Scientist: The target is large ribosomal subunit protein bL21 from the Microgenomates group: MVTFAVVKTGGQQFLVKENDVITVSKLEKKEKEKIELETLAIFDDEGKSIEIGTPYLTKKVSVEIIAQGKGLKIRVARFKAKSRYRKVTGFRPQLTSLKILKI

The starting antibody Fv, numbered sequentially along each chain, is: VH: QVQLQQSGAELVRPGTSVKVSCKASGYDFTKSFIQWIKQRPGQGLEWIGVILPGVGFTDYNANFKGKATLTADKSSSIVYMQLSSLTSDDSAVYFCARPPQSEKTSGDYWGQGTTLTVSS VL: DVVMTQTPLSLPVSLGDQASISCSSSQSVLSSKGYTRLHWYLQKPGQSPKLLIYKASNRASGVPDRFSGSGSGTYFTLKISRVEAEDLGVYFCSQDDLFNTTFGGGTKLEIK

The two are predicted to dock like this:
């Protein structure tokens, strides 16, 4: 039996289970620090238990900070109407990797 | 008994959008995932994505990001799939279904299918 | 992405024969985390698929015991001990982890 959760962080929802790694907008936390995420749902893949928040459950999923770093470069396309050519500029958001602990 | 009832067949023009519905009954709509599956004539099954209606969580096959959008109306127990920028490749039968669970094998796990024809 | 490969693509049989359909995956469907699921479906002409076997070996409600599933890791088998006319159609395997489902290409079970 595997327990899953839907968690919310950085304005995004993630479907997670124990030992998953997710990448979110940078958090001002140290590596190996443990925090809790807002949790919307907890369920198993057997259908025997399911909890749905309204919108959040009182139970929160614990995670560990495992890395701090910049994410993939996001390309931003701009069109200059007067010159009819494009200029592409790079943007690289700062990110934090979280490891999902026991749910 | 669990039932998923889909909207009727659609005949649409290329470049338009269409919205297919899937009405659920016989269970707590908010507590089960609903997935969508594409079947082109003479081809196999292709997973489009999934929604958890209780909280609005969605996840998509990379091939359908930007093509399909899943939404749910909890008050009516209906899931919607919108397909955009339609082409002839989108002509298929589309199914809504509940993923298998050990205690949820009663009735139909699949809707009856909605045939979409994109006429060029 | 996990690629599911079914063999054979077509399986002609006589009624009463035993039938065997194989499904292999490009990656283990039973990861060390234990949450990947393998399922079998039958789709009869003009119908939606119906679940036969879930989690490799469990028969869905109402499925006759002549259907059995087995296997682990990357290789799975569906067996029909004695084929009946109602068993004809296209069989699909699938795997998932509650999202990102992939299906095998299908096996058509048909009369010789």

Colleague: The structures are computed rather than measured, as is each verdict on whether an edit strengthens, weakens or maintains binding.

Scientist: With H: and L: marking the antibody's heavy and light chains, and target residues unprefixed, the first mutant is H:G54D with H:V55L, in CDR-H2. What happens?

Colleague: H:G54 only grazes I52, while H:V55 rests against L40 and makes a backbone hydrogen bond to Q13. The pair is predicted to impair binding, so the starting design remains the parent sequence. The mutant cannot be placed reliably on the target, leaving no contacts to explain why.

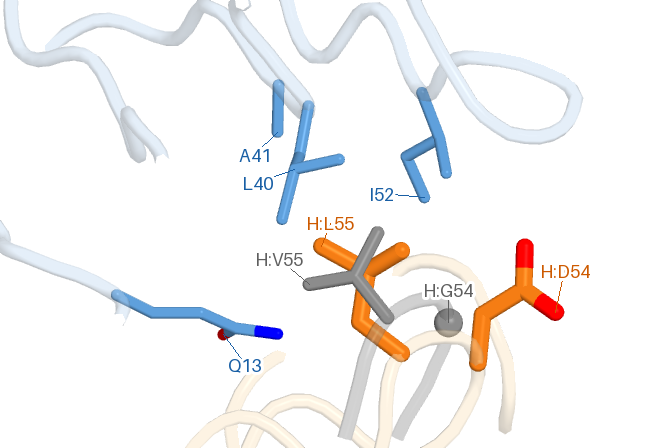
H:G54D and H:V55L are shown with Q13, L40, A41 and I52, with old side chains gray, new ones orange and target residues blue. Throughout, dashed lines are the polar contacts of just the one model drawn; a bond that most other predictions lack is treated as absent in the text.

Scientist: What about H:T30E in CDR-H1 with L:Y35H in CDR-L1?

Colleague: H:T30 brushes I52, and L:Y35 has no consistent partner. This mutant is superior by the score and becomes the parent sequence. H:E30 still just brushes I52, but L:H35 lies against E46 and hydrogen-bonds to it. L:S31 now does likewise, and H:L52 reaches I50. Hydrogen-bond donors suit a carboxylate, which may explain the gain, though neither edit is tested alone.

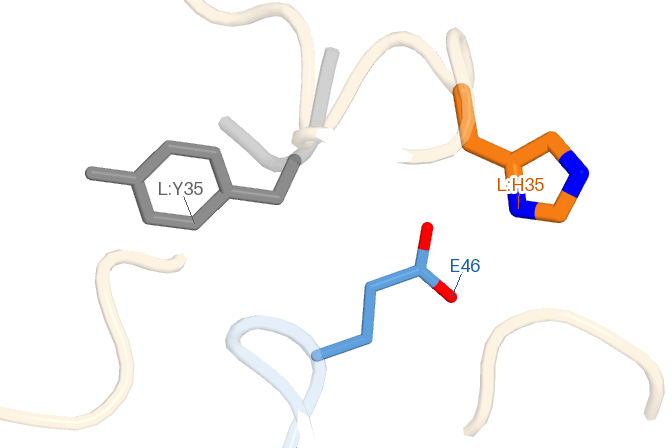
L:Y35H is shown with E46, with the old binder overlaid on the new pose.

Scientist: How does H:V55I fare?

Colleague: In the parent sequence, this valine touches L40, A41 and I52, and its backbone bonds to Q13. Isoleucine is predicted to improve binding and is carried forward. It keeps L40, I52 and the Q13 bond, and trades A41 for V6. Its extra carbon probably fills this hydrophobic strand surface better while preserving valine's beta branching.

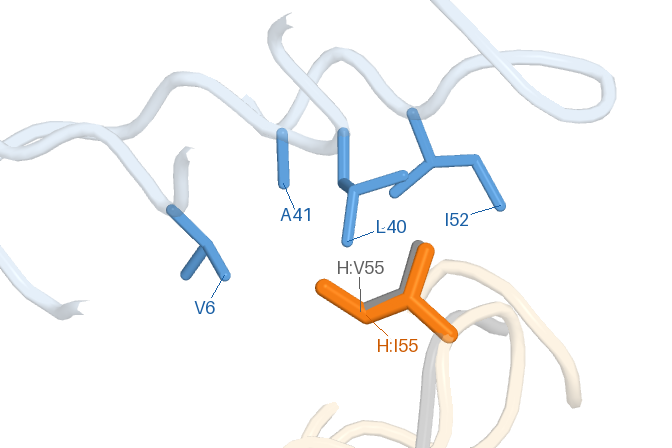
H:V55I is shown with V6, L40, A41 and I52.

Scientist: And H:S106D in CDR-H3 with L:K33Y in CDR-L1?

Colleague: H:S106 makes no lasting contact, while L:K33 touches M1 and forms a salt bridge with D44. The combination is predicted to be advantageous, and both edits join the parent sequence. The pose shifts, with L:Y33 lying across V2, F4, K17 and D45. L:S32 gains a hydrogen bond to K17, H:K31 meets I50 and H:S102 meets E46, although H:I55 loses its Q13 bond and H:F33 leaves G47 and I50. Broad aromatic packing plausibly outweighs the lost salt bridge. H:D106 has no regular partner, but its contribution cannot be separated out.

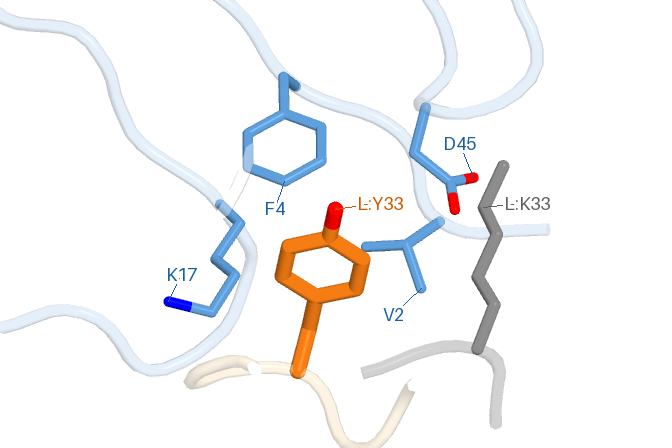
L:K33Y is shown with V2, F4, K17 and D45, with the old binder overlaid on the new pose.

Scientist: What comes of H:S102G with H:K104D, both in CDR-H3?

Colleague: H:S102 sits against E46, and H:K104 has no stable contact. The mutant is far inferior by the score. H:G102 makes a backbone-to-backbone hydrogen bond with E46, and H:D104 finds no partner. L:S32 swaps K17 for V2 and D45, L:Y33 loses F4, and L:H35 loses a hydrogen bond to D45. Replacing a positive charge with a negative one may be unfavorable near this acidic target loop.

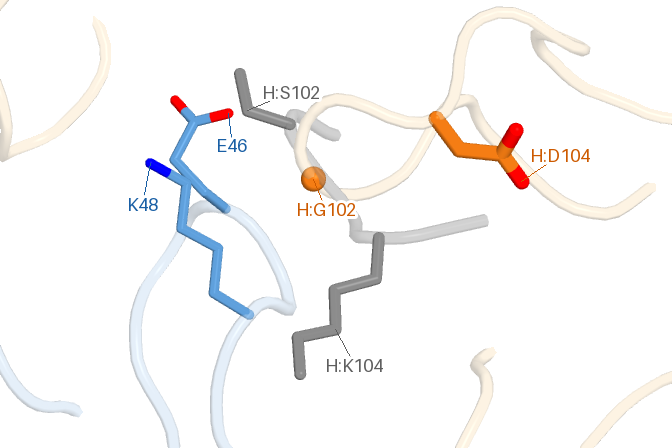
H:S102G and H:K104D are shown with E46 and K48.

Scientist: Suppose H:F57A in CDR-H2 is paired with L:F99L in CDR-L3.

Colleague: Both phenylalanines touch L15, and H:F57 also covers V6. Replacing them is predicted to be severely damaging. L:L99 still reaches L15, but H:A57 holds no steady contact. The pose shifts, and L:Y33 leaves F4 and D45. A new salt bridge from L:K55 to E46 apparently cannot make up for the lost hydrophobic packing.

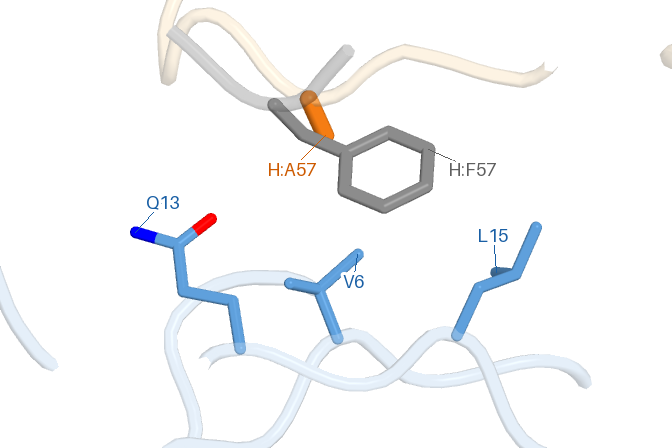
H:F57A is shown with V6, Q13 and L15.

Scientist: What does H:S102G do alone?

Colleague: Removing the serine side chain that leans on E46 is predicted to impair binding. Glycine again bonds to the E46 backbone, and H:E103 gains a salt bridge with K48. However, H:K31 and H:L52 both lose I50, and the bond from L:S32 to K17 goes. A more flexible loop may settle differently at the expense of other contacts. The drop is smaller than with H:K104D included, suggesting that the charge reversal adds harm.

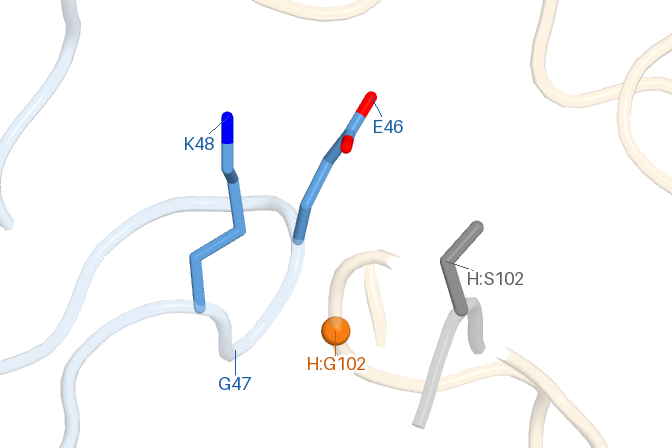
H:S102G is shown with E46, G47 and K48, with the old binder overlaid on the new pose.

Scientist: How about H:F33L in CDR-H1 with H:I55V?

Colleague: H:F33 lies against F43, and H:I55 against V6, L40 and I52. By the score, this mutant is inferior to the parent sequence. H:L33 has no persistent contact and H:V55 misses V6, while H:L52 moves from I50 to F43 and I52. Both smaller side chains probably leave the hydrophobic face less well covered, consistent with isoleucine's earlier advantage over valine.

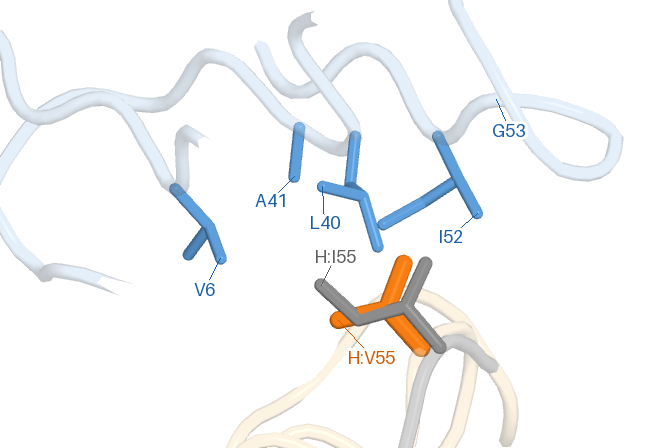
H:I55V is shown with V6, L40, A41, I52 and G53.

Scientist: And H:I55V with H:F57A?

Colleague: The existing residues share V6, with H:I55 also on L40 and I52, and H:F57 on L15. The edits are predicted to impair binding greatly. Valine keeps L40 and I52 but loses V6, while alanine touches V6 but loses L15. Trimming two neighbors likely removes too much nonpolar surface from one patch.

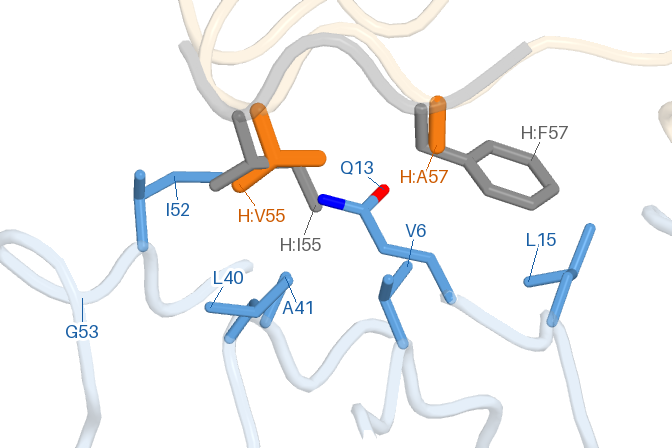
H:I55V and H:F57A are shown with target residues including V6, L15, L40 and I52.

Scientist: What if H:S102G comes with L:A56V in CDR-L2?

Colleague: H:S102 contacts E46, whereas L:A56 has no regular partner. This pair is predicted to be tolerated, with about the same result as the parent sequence, which stays unchanged. H:G102 skims D45, E46 and G47, L:V56 does not engage the target, and the only loss elsewhere is between H:I55 and I52. The cost of glycine thus seems to depend on context, though the contacts do not show how valine would offset it.

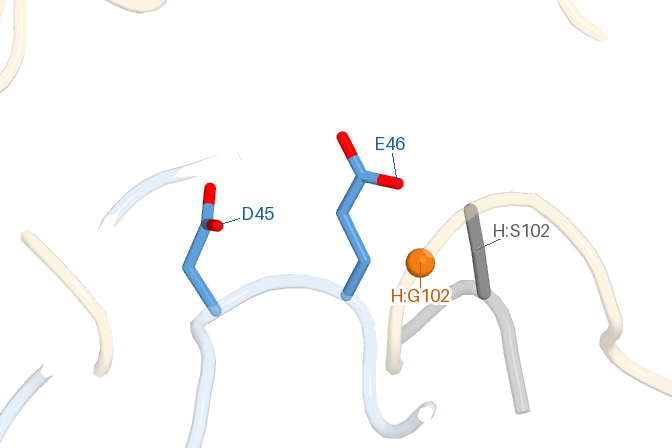
H:S102G is shown with D45 and E46.

Scientist: What is the verdict on H:G54Y with H:F57L?

Colleague: H:G54 lightly touches I52, and H:F57 spans V6 and L15. The score puts this mutant far below the parent sequence. No dependable bound arrangement emerges, so the cause is uncertain. Tyrosine might crowd a turn that needs glycine, or leucine might cover less than the ring it replaces.

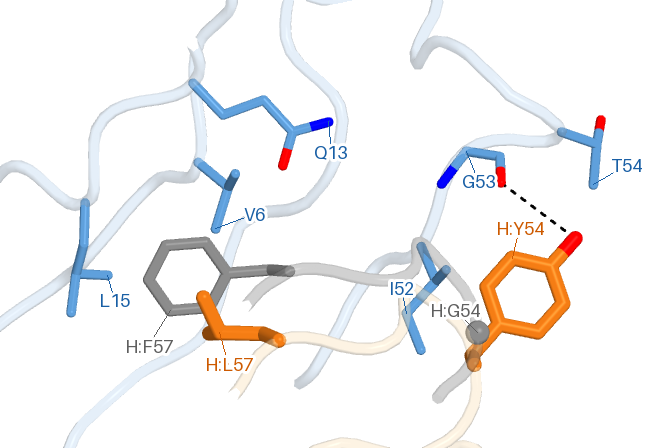
H:G54Y and H:F57L are shown with V6, Q13, L15, I52, G53 and T54.

Scientist: How does H:P99R in CDR-H3 compare?

Colleague: The proline has no sustained target contact. Its replacement is predicted to be damaging. Arginine finds no partner either, while L:Y33 slides from V2 and F4 to M1 and E46, and L:S32 loses K17. Proline restricts the backbone, so it may support a loop shape that positions the rest of the interface.

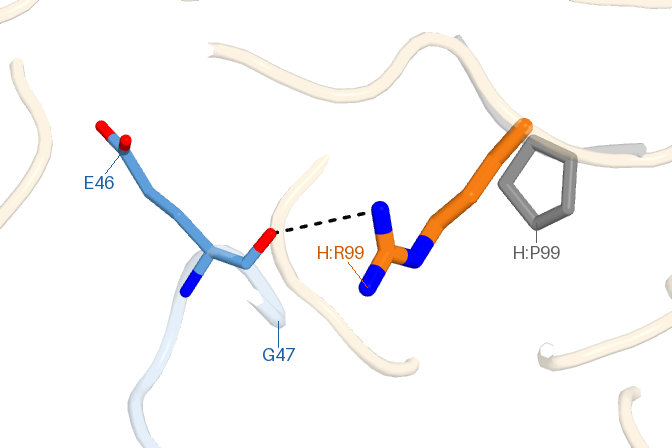
H:P99R is shown with E46 and G47, with the old binder overlaid on the new pose.

Scientist: And L:D97L in CDR-L3?

Colleague: This aspartate makes no consistent contact with the target. The mutant is inferior by the score. Leucine only grazes D45, and the pose shifts. Despite gains such as H:F33 on I50, H:K31 loses I50, H:S102 loses E46 and L:S32 loses K17. The effect looks indirect, perhaps through altered loop support.

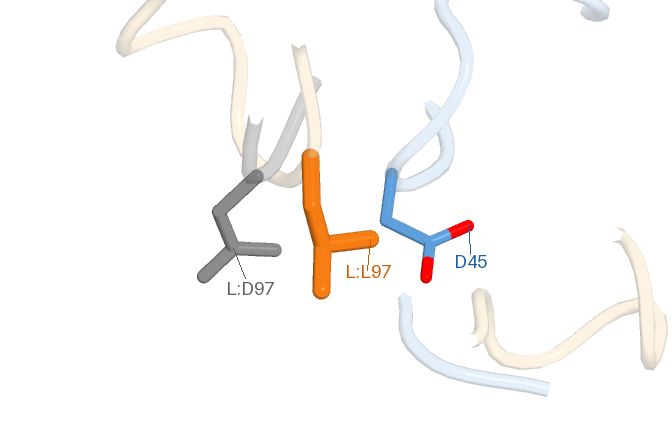
L:D97L is shown with D45, with the old binder overlaid on the new pose.

Scientist: What about L:F99L by itself?

Colleague: The phenylalanine rests on L15, and the edit is predicted to impair binding. Leucine retains that contact, but neighboring L:L98 loses D45. The broader ring probably fills the space better. The penalty is milder than with H:F57A added, which suggests that both rings matter.

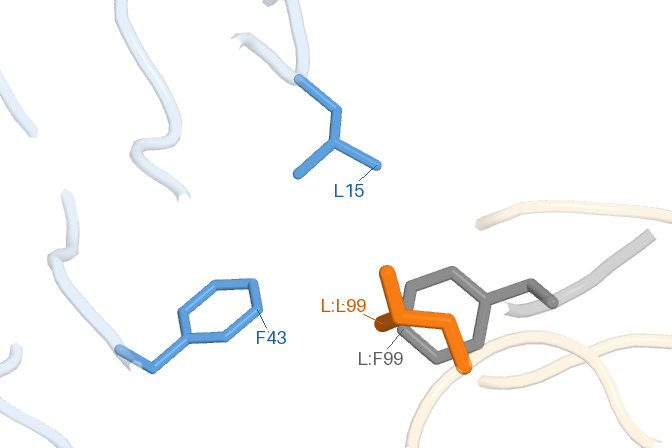
L:F99L is shown with L15 and F43.

Scientist: What happens with H:I55Y and, in CDR-L2, L:K55N?

Colleague: H:I55 nestles among V6, L40 and I52, while L:K55 scarcely reaches E46. Together the edits are predicted to be highly damaging. The modelled placement is too uncertain to give contacts. Tyrosine may be too bulky for that site, or losing a positive charge near E46 may matter.

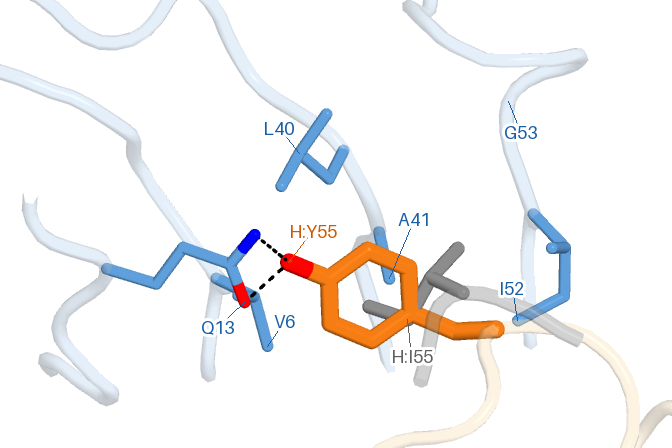
H:I55Y is shown with V6, Q13, L40, A41, I52 and G53.

Scientist: Which design is best overall?

Colleague: The one carrying H:T30E, H:V55I, H:S106D, L:K33Y and L:Y35H. It is far superior to the start by the score, and its interface is predicted with confidence. Its sequence is: VH: QVQLQQSGAELVRPGTSVKVSCKASGYDFEKSFIQWIKQRPGQGLEWIGVILPGIGFTDYNANFKGKATLTADKSSSIVYMQLSSLTSDDSAVYFCARPPQSEKTDGDYWGQGTTLTVSS VL: DVVMTQTPLSLPVSLGDQASISCSSSQSVLSSYGHTRLHWYLQKPGQSPKLLIYKASNRASGVPDRFSGSGSGTYFTLKISRVEAEDLGVYFCSQDDLFNTTFGGGTKLEIK

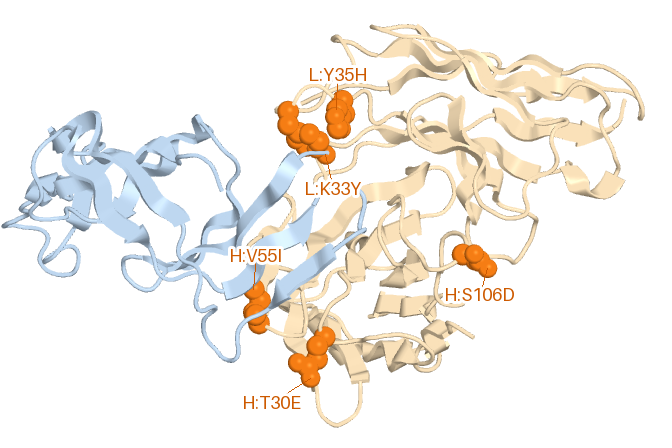
The whole final complex is shown with the target pale blue, the binder pale orange and side chains that differ from the start as orange spheres.

Scientist: So what does this target want from a binder?

Colleague: The predictions favor close hydrophobic coverage of its strands. That means H:I55 on V6, L40 and I52, with aromatic rings at H:F57 on V6 and L15, L:F99 on L15, and probably H:F33 on F43. H:K31 and H:L52 cover I50, while L:L98 meets F4, F43 and D45. In CDR-L1, they favor aromatic L:Y33 over V2 and F4, flanked by hydrogen bonds from L:S32 to K17 and from L:H35 to the acidic loop at D45.

They argue against shrinking those hydrophobic side chains, or replacing H:P99 or L:D97 merely because they lack contacts. H:S102 is safer left as serine. On the evidence of paired edits only, they also disfavor aspartate or tyrosine in place of H:G54, leucine or tyrosine in place of H:I55, and a negative charge in place of H:K104.